# Substitutions in a minibinder against a Gemmataceae protein

A lone tyrosine is the only aromatic residue in this binding site, a stretch of strands and loops otherwise rich in small and aliphatic side chains. The target is a carboxypeptidase regulatory-like domain-containing protein from Gemmataceae, and the binder has 69 residues.

Target sequence: MRRFDAGRWPVLLVVALVGCGGGKPTGTVAGTVSYNGGPVHSGSLNLISTSGAAALAKIGDGGAFKVDGELPAGDYTAYVTPPVPEPLPPGTKAAAPKKFEVPAKYQAPTTSGTTVTVQSGSNDLKVDFR

Starting binder: SDEPMSEREKRRFFRRGERLFRKYLPKYADDPYARQEYMNIPEDMLRAMGGRHPRRILRAFERMLRRNA

Co-folded model of the target and the binder:
Amino acid sequence: MRRFDAGRWPVLLVVALVGCGGGKPTGTVAGTVSYNGGPVHSGSLNLISTSGAAALAKIGDGGAFKVDGELPAGDYTAYVTPPVPEPLPPGTKAAAPKKFEVPAKYQAPTTSGTTVTVQSGSNDLKVDFR
Amino acid sequence: SDEPMSEREKRRFFRRGERLFRKYLPKYADDPYARQEYMNIPEDMLRAMGGRHPRRILRAFERMLRRNA
């Protein structure tokens, strides 16, 4: 038997690599959200694509977020939404929204202007709104 | 269609989105905070797409809901 264990792999490796491209590419997405260099501590990160994908992930300590499951690879508009307001106490006028550190520009997909790219495999995104 | 949706078509679109939300995330059906957060996605996508492509948006929303189920 002349075959090397490593030598046997070149053909199998090539076949395996080709086989890995059989479905639409998707990736896991996690990372951090910041504004002006500081972490965004609350609210939700929204990602939407005109090609037909969307994701919503809560922002935790240090700006950390994780999207459940996998997203199709591609370009996404990123924007943040503030935390949902608490119910008003009886007899209280609507309070001003709690201070949310991210300006309104970055709170809607039509104004954010912020694009992130999801690649197949693992994505650790640093989403920085400036 | 390539035309922006009428107000009646928009109401139908959001009713369909609501049914999808209740189908996949029934544990949040009576949570107004979770409902608002999720239902903002089809609204925001519709706005970003100029009021067009409701079927594409609802499919994307359904896929997102399945991931979060």

All structures and changes in binding here are computed, and none is measured.

The binder's second helix runs past the target's V84, L56, Y79 and P109, while its third helix lies against target residues G52 to A55. Each variant is built from the current lead, initially the starting binder, and compared with it.

## Y33->R/M45->I

Is Y33->R/M45->I predicted to help or hurt?

Result: It hurts badly. In the second helix, the binder's Y33 lies along target residues V84 to P87, and its M45 rests on target I48. The variant has no reliable docking position. Trading a ring for a charge, or a flexible chain for a branched one, could be responsible.

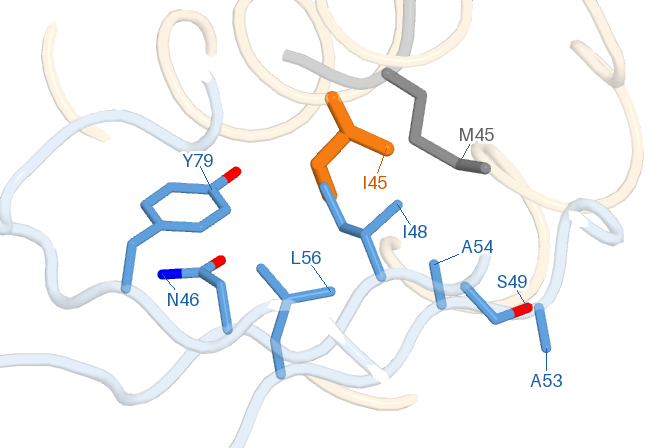
M45->I is shown near target I48, A53 and A54, with the old side chain gray, the new one orange and target residues blue. These views use one predicted model apiece and draw its polar contacts as dashes; some don't hold up in repeat predictions, and the text doesn't count them.

## D31->H

Would D31->H strengthen the modelled grip on the target?

Result: No, it weakens it greatly. This binder loop position makes no lasting contact as either aspartate or histidine, so the contacts leave the loss unexplained.

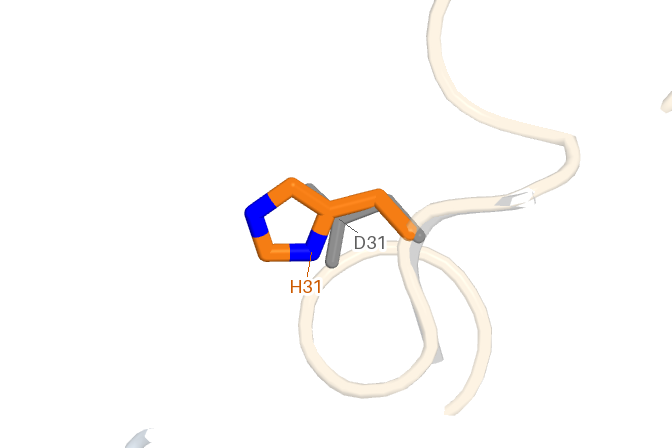
D31->H is shown with no target residue near enough to draw.

## Y38->N

Assume Y38->N is introduced. Is binding predicted to drop?

Result: Yes, sharply. The binder's Y38, in the second helix, covers target L56, and with asparagine the complex cannot be placed with confidence. A short polar amide is probably a poor substitute for a broad ring against leucine.

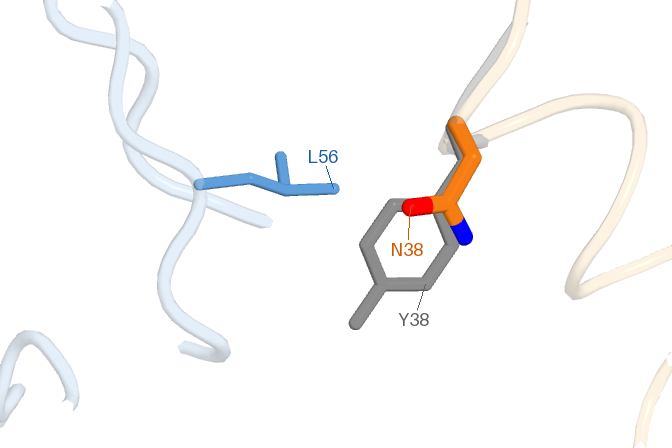
Y38->N is shown near target L56, with the variant overlaid on the earlier pose.

## E37->W/R67->K

Plainly put, does E37->W/R67->K help or harm predicted binding?

Result: It does severe harm. The binder's E37 hydrogen-bonds to target S44 and leans on L56. Its R67, late in the third helix, bonds to the backbone of target A54 and touches D68 and G69. No dependable pose remains. Tryptophan may crowd the site, and lysine lacks arginine's reach, but their effects cannot be separated.

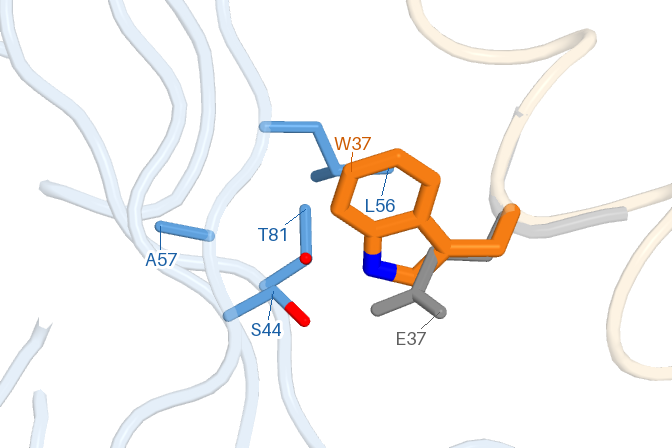
E37->W is overlaid on the earlier pose near target S44, L56 and T81.

## A48->Q/R67->K/N68->Y

Does A48->Q/R67->K/N68->Y help or hurt in the model?

Result: It hurts considerably. The binder's A48 sits against target P109, its R67 bonds to the target backbone, and its N68 grazes target L56 and D68. The variant finds no convincing placement. Lysine at 67 is shared with the previous variant, which makes it a suspect, though added bulk at 48 or 68 could also matter.

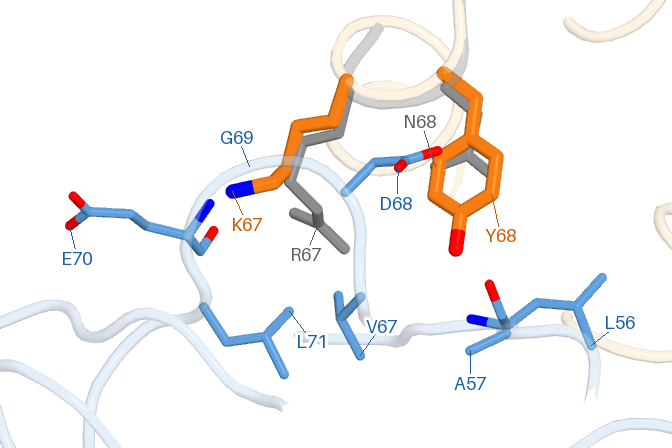
R67->K and N68->Y are overlaid on the earlier pose near target L56, D68 and G69.

## E37->Q/A60->G

Would E37->Q/A60->G be expected to strengthen the grip?

Result: Yes, it strengthens predicted binding. The binder's Q37 gives up glutamate's hydrogen bond to target S44 and only brushes S44, L56, T81 and V84. Binder position 60, in the third helix, goes from resting on target G52 and A53 to skimming G52. Meanwhile, the binder's M45 gains contact with target G52, and its R56 with target S51.

Losing a methyl group may let the helices settle closer, and a neutral amide is easier to bury than a carboxylate. Neither substitution is tested alone. Both are carried forward in the current lead.

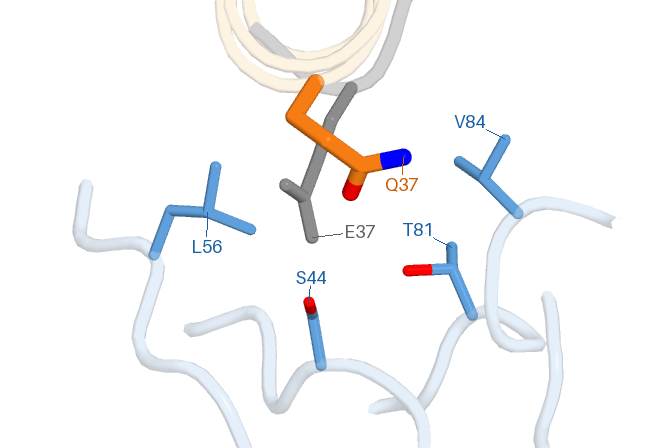
E37->Q is shown among target S44, L56, T81 and V84.

## Y38->L/A48->T/N68->Q

Suppose Y38->L/A48->T/N68->Q is introduced. Does predicted binding drop?

Result: Yes, steeply. Binder positions 38 and 68 touch the target only lightly before and after, while position 48 shifts from target P109 to I48. The binder's Y33 even gains a hydrogen bond to the backbone of target P85 and contact with E86, and its I41 reaches target L56. Extra contacts therefore need not mean a better design, and the cause of the drop is unclear.

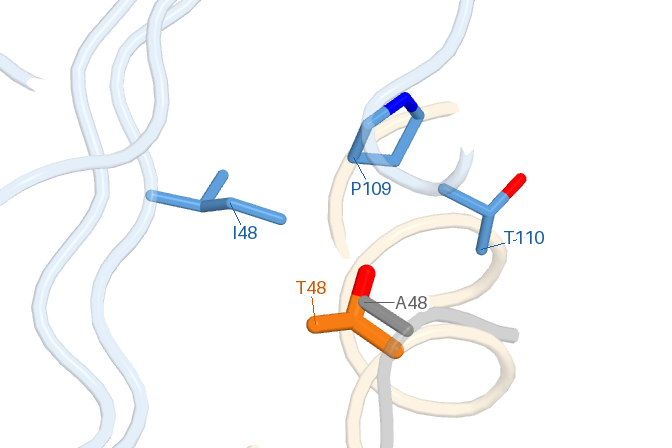
A48->T is shown beside target I48, P109 and T110.

## N68->L

In plain terms, is N68->L predicted to help or harm binding?

Result: It harms it greatly. Near the binder's C-terminus, both side chains just graze target D68. Leucine is an unlikely partner for an aspartate, but so faint a contact hardly explains so large a loss.

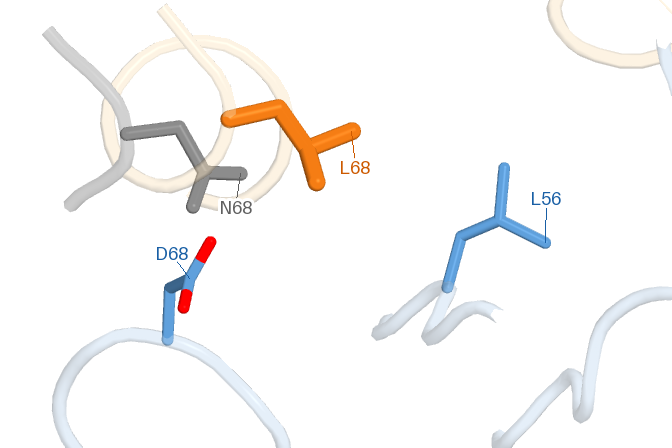
N68->L is shown near target L56 and D68.

## I41->Y/M49->L/R67->H

Does I41->Y/M49->L/R67->H help or hurt the computed binding?

Result: It hurts heavily. In the current lead, the binder's I41 lies loosely among target N46, A54 and Y79, its M49 meets target T50, and its R67 bonds to the A54 backbone. The variant has no trustworthy pose. Tyrosine may be too large and histidine too short, although no single substitution can be blamed.

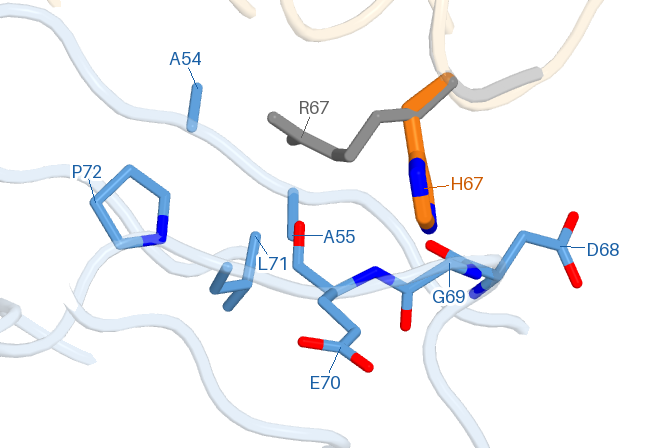
R67->H is overlaid on the earlier pose near target A54, D68 and G69.

## D44->N/M49->R

Would D44->N/M49->R tighten the predicted grip?

Result: No, it loosens it drastically. The binder's D44, in the second helix, hydrogen-bonds to target Y79 and nestles against that ring and P109, while its M49 touches target T50. Docking becomes uncertain in the variant. An amide generally accepts a tyrosine's hydrogen bond less strongly than a carboxylate does, but the new charge at 49 may equally be the trouble.

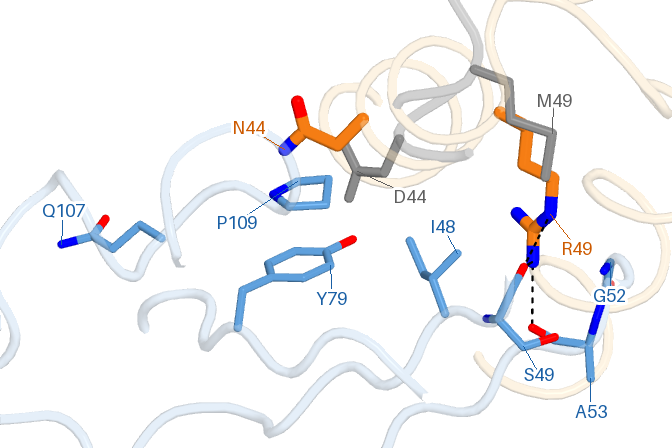
D44->N and M49->R are shown near target I48, Y79 and P109.

## A48->L/M49->N

Assume A48->L/M49->N is made. Is binding expected to drop?

Result: Yes, it is predicted to drop. Like threonine before it, leucine at binder position 48 meets target I48 in place of P109. The shorter N49 keeps only a faint touch on target T50. The loss plausibly reflects a poorer fit at this end of the second helix, from either substitution or both.

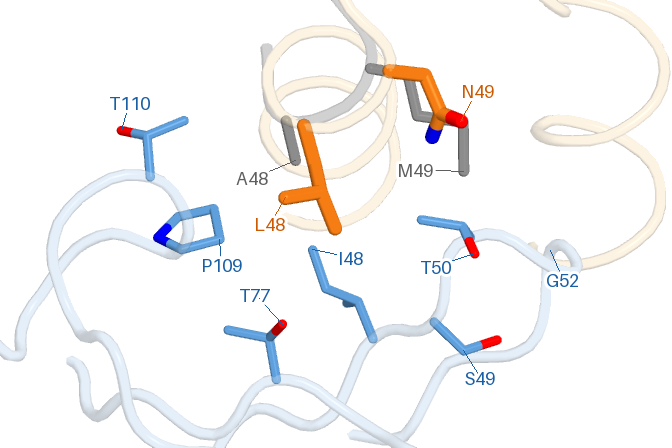
A48->L and M49->N are shown near target I48, T50 and P109.

## R56->Q

Simply put, does R56->Q help or harm modelled binding?

Result: It harms it. The binder's R56, in the third helix, hydrogen-bonds to the backbone of target T50 and lies over S51 and G52. Glutamine keeps that packing but bonds to the S51 backbone instead. Arginine's length or charge apparently suits this loop better.

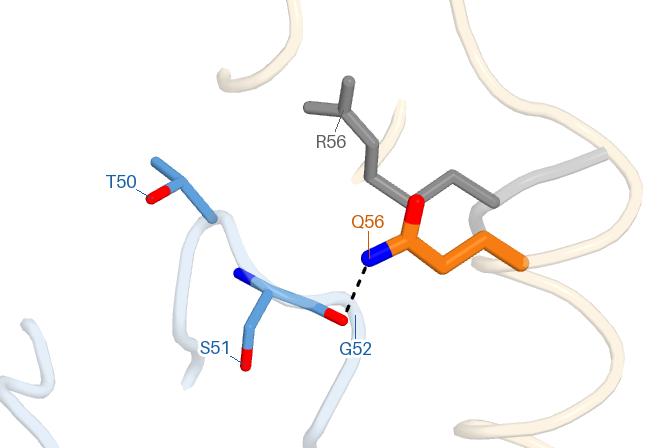
R56->Q is shown against target T50, S51 and G52.

## R67->Y

Is R67->Y expected to help or hurt?

Result: It hurts a great deal. The binder's R67 donates a hydrogen bond to the backbone of target A54, whereas tyrosine holds no stable contact. This substitution stands alone, so it is direct evidence that arginine matters here, probably because its long, flexible chain delivers a donor to the strand.

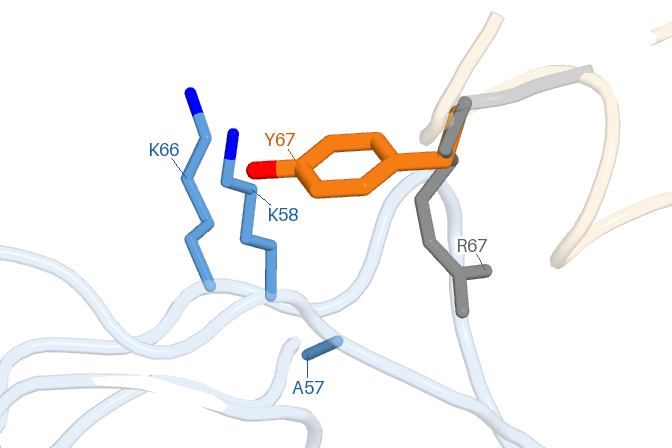
R67->Y is shown near target A57, K58 and K66, with the old binder overlaid on the new pose.

## Q37->F/R47->T/R67->E

Would Q37->F/R47->T/R67->E strengthen the computed grip?

Result: No, it weakens it severely. The binder's Q37 lightly touches the patch around target S44, its R47 rests on target T110, and its R67 supplies the bond to A54. No credible pose survives. Glutamate cannot donate that bond and would bring negative charge near target D68 and E70, though the other substitutions may contribute.

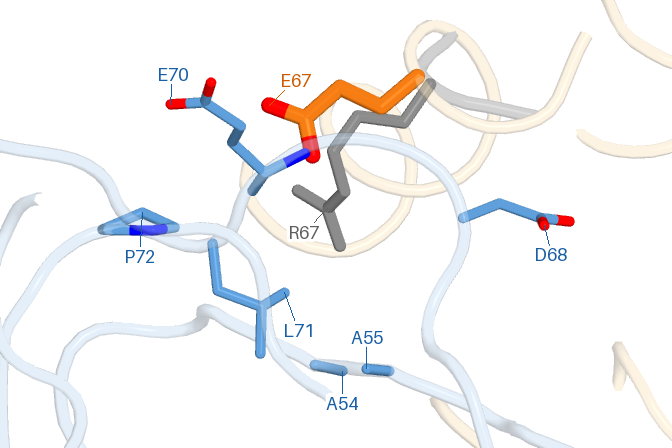
R67->E is overlaid on the earlier pose near target A54, D68 and E70.

## Y33->A

Suppose Y33->A is made. Is binding predicted to fall?

Result: No, it is predicted to rise. In the current lead, the binder's Y33 has kept only V84 as a steady target partner, and alanine meets V84 too. The ring seems dispensable, and a helix-favoring methyl group may fit more easily, though the contacts do not show why. A33 joins the current lead.

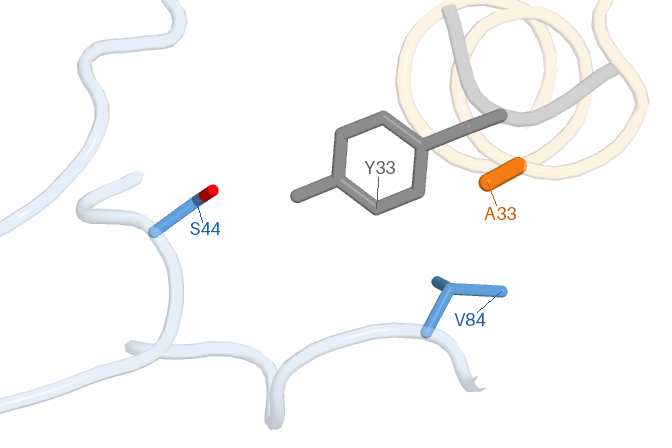
Y33->A is shown near target S44 and V84.

## I41->L

Plainly, does I41->L help or harm predicted binding?

Result: Neither, really. The binder's I41 now rests on target N46, while leucine makes glancing contacts with N46, I48, A54 and Y79. The two similarly sized hydrophobic chains appear interchangeable here. The current lead keeps isoleucine.

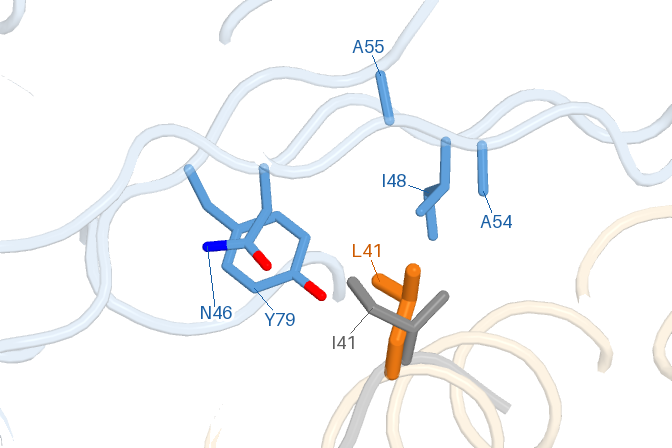
I41->L is shown among target N46, I48, A54 and Y79.

## E7->R/D31->H/A34->K

Is E7->R/D31->H/A34->K predicted to help or hurt?

Result: It helps. Binder positions 31 and 34 previously have no lasting contact. Now H31 rests on target P87, while K34 lies across target V84 and forms a salt bridge with E86. The binder's A33 leaves V84, and its I41 moves from target N46 to L56. Position 7, in the first helix, holds no steady contact either way.

Lysine suits this loop, offering a hydrocarbon stem to valine and a charged tip to glutamate, but its share of the gain is not isolated. D31->H alone is strongly unfavorable in the starting binder, so its effect seems to depend on context. All three substitutions are carried forward.

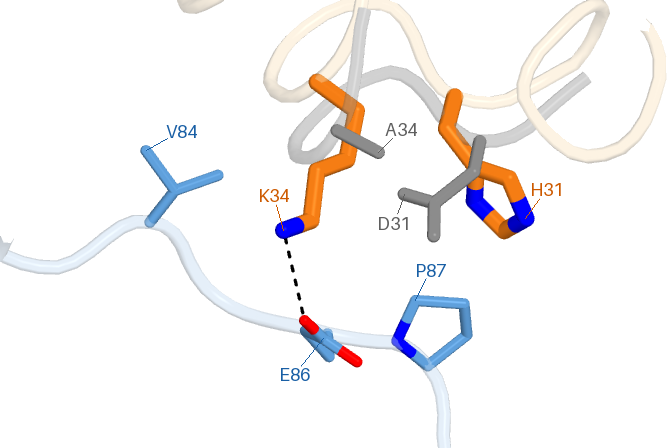
A34->K and D31->H are shown beside target V84, E86 and P87.

## The resulting design

The best design overall carries E7->R/D31->H/Y33->A/A34->K/E37->Q/A60->G. Its predicted binding is far better than the starting binder's, and its interface is modelled with confidence.

Final binder: SDEPMSRREKRRFFRRGERLFRKYLPKYADHPAKRQQYMNIPEDMLRAMGGRHPRRILRGFERMLRRNA

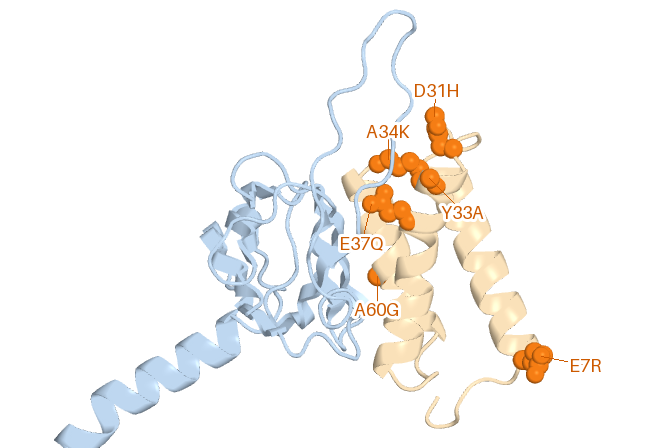
The whole final complex is shown with the target pale blue, the binder pale orange and the substituted side chains as orange spheres.

## What this target wants

The predictions favor long hydrogen-bond donors aimed at the target's backbone: binder R67 at A54 and binder R56 at T50. Each position fares worse when changed alone. Along the second helix, they favor the ring of Y38 and a medium aliphatic chain at 41, with both Y38 and I41 meeting target L56.

The final design also uses D44 to bond to target Y79, A48 against target P109, and M45, M49 and M64 to cover the target from I48 to A55. These are reasonable to keep, though none is tested alone.

The predicted gains come with small residues at binder positions 33 and 60, a neutral Q37 that ultimately bonds to target S44, and H31 and K34 facing the target's V84 to P87 loop. Only alanine at 33 earns individual credit.

The predictions argue against replacing R56 or R67, and against asparagine at 38 or leucine at 68. More tentatively, since the evidence comes from combined substitutions, they disfavor aromatic rings at 37 and anything larger than alanine at 48.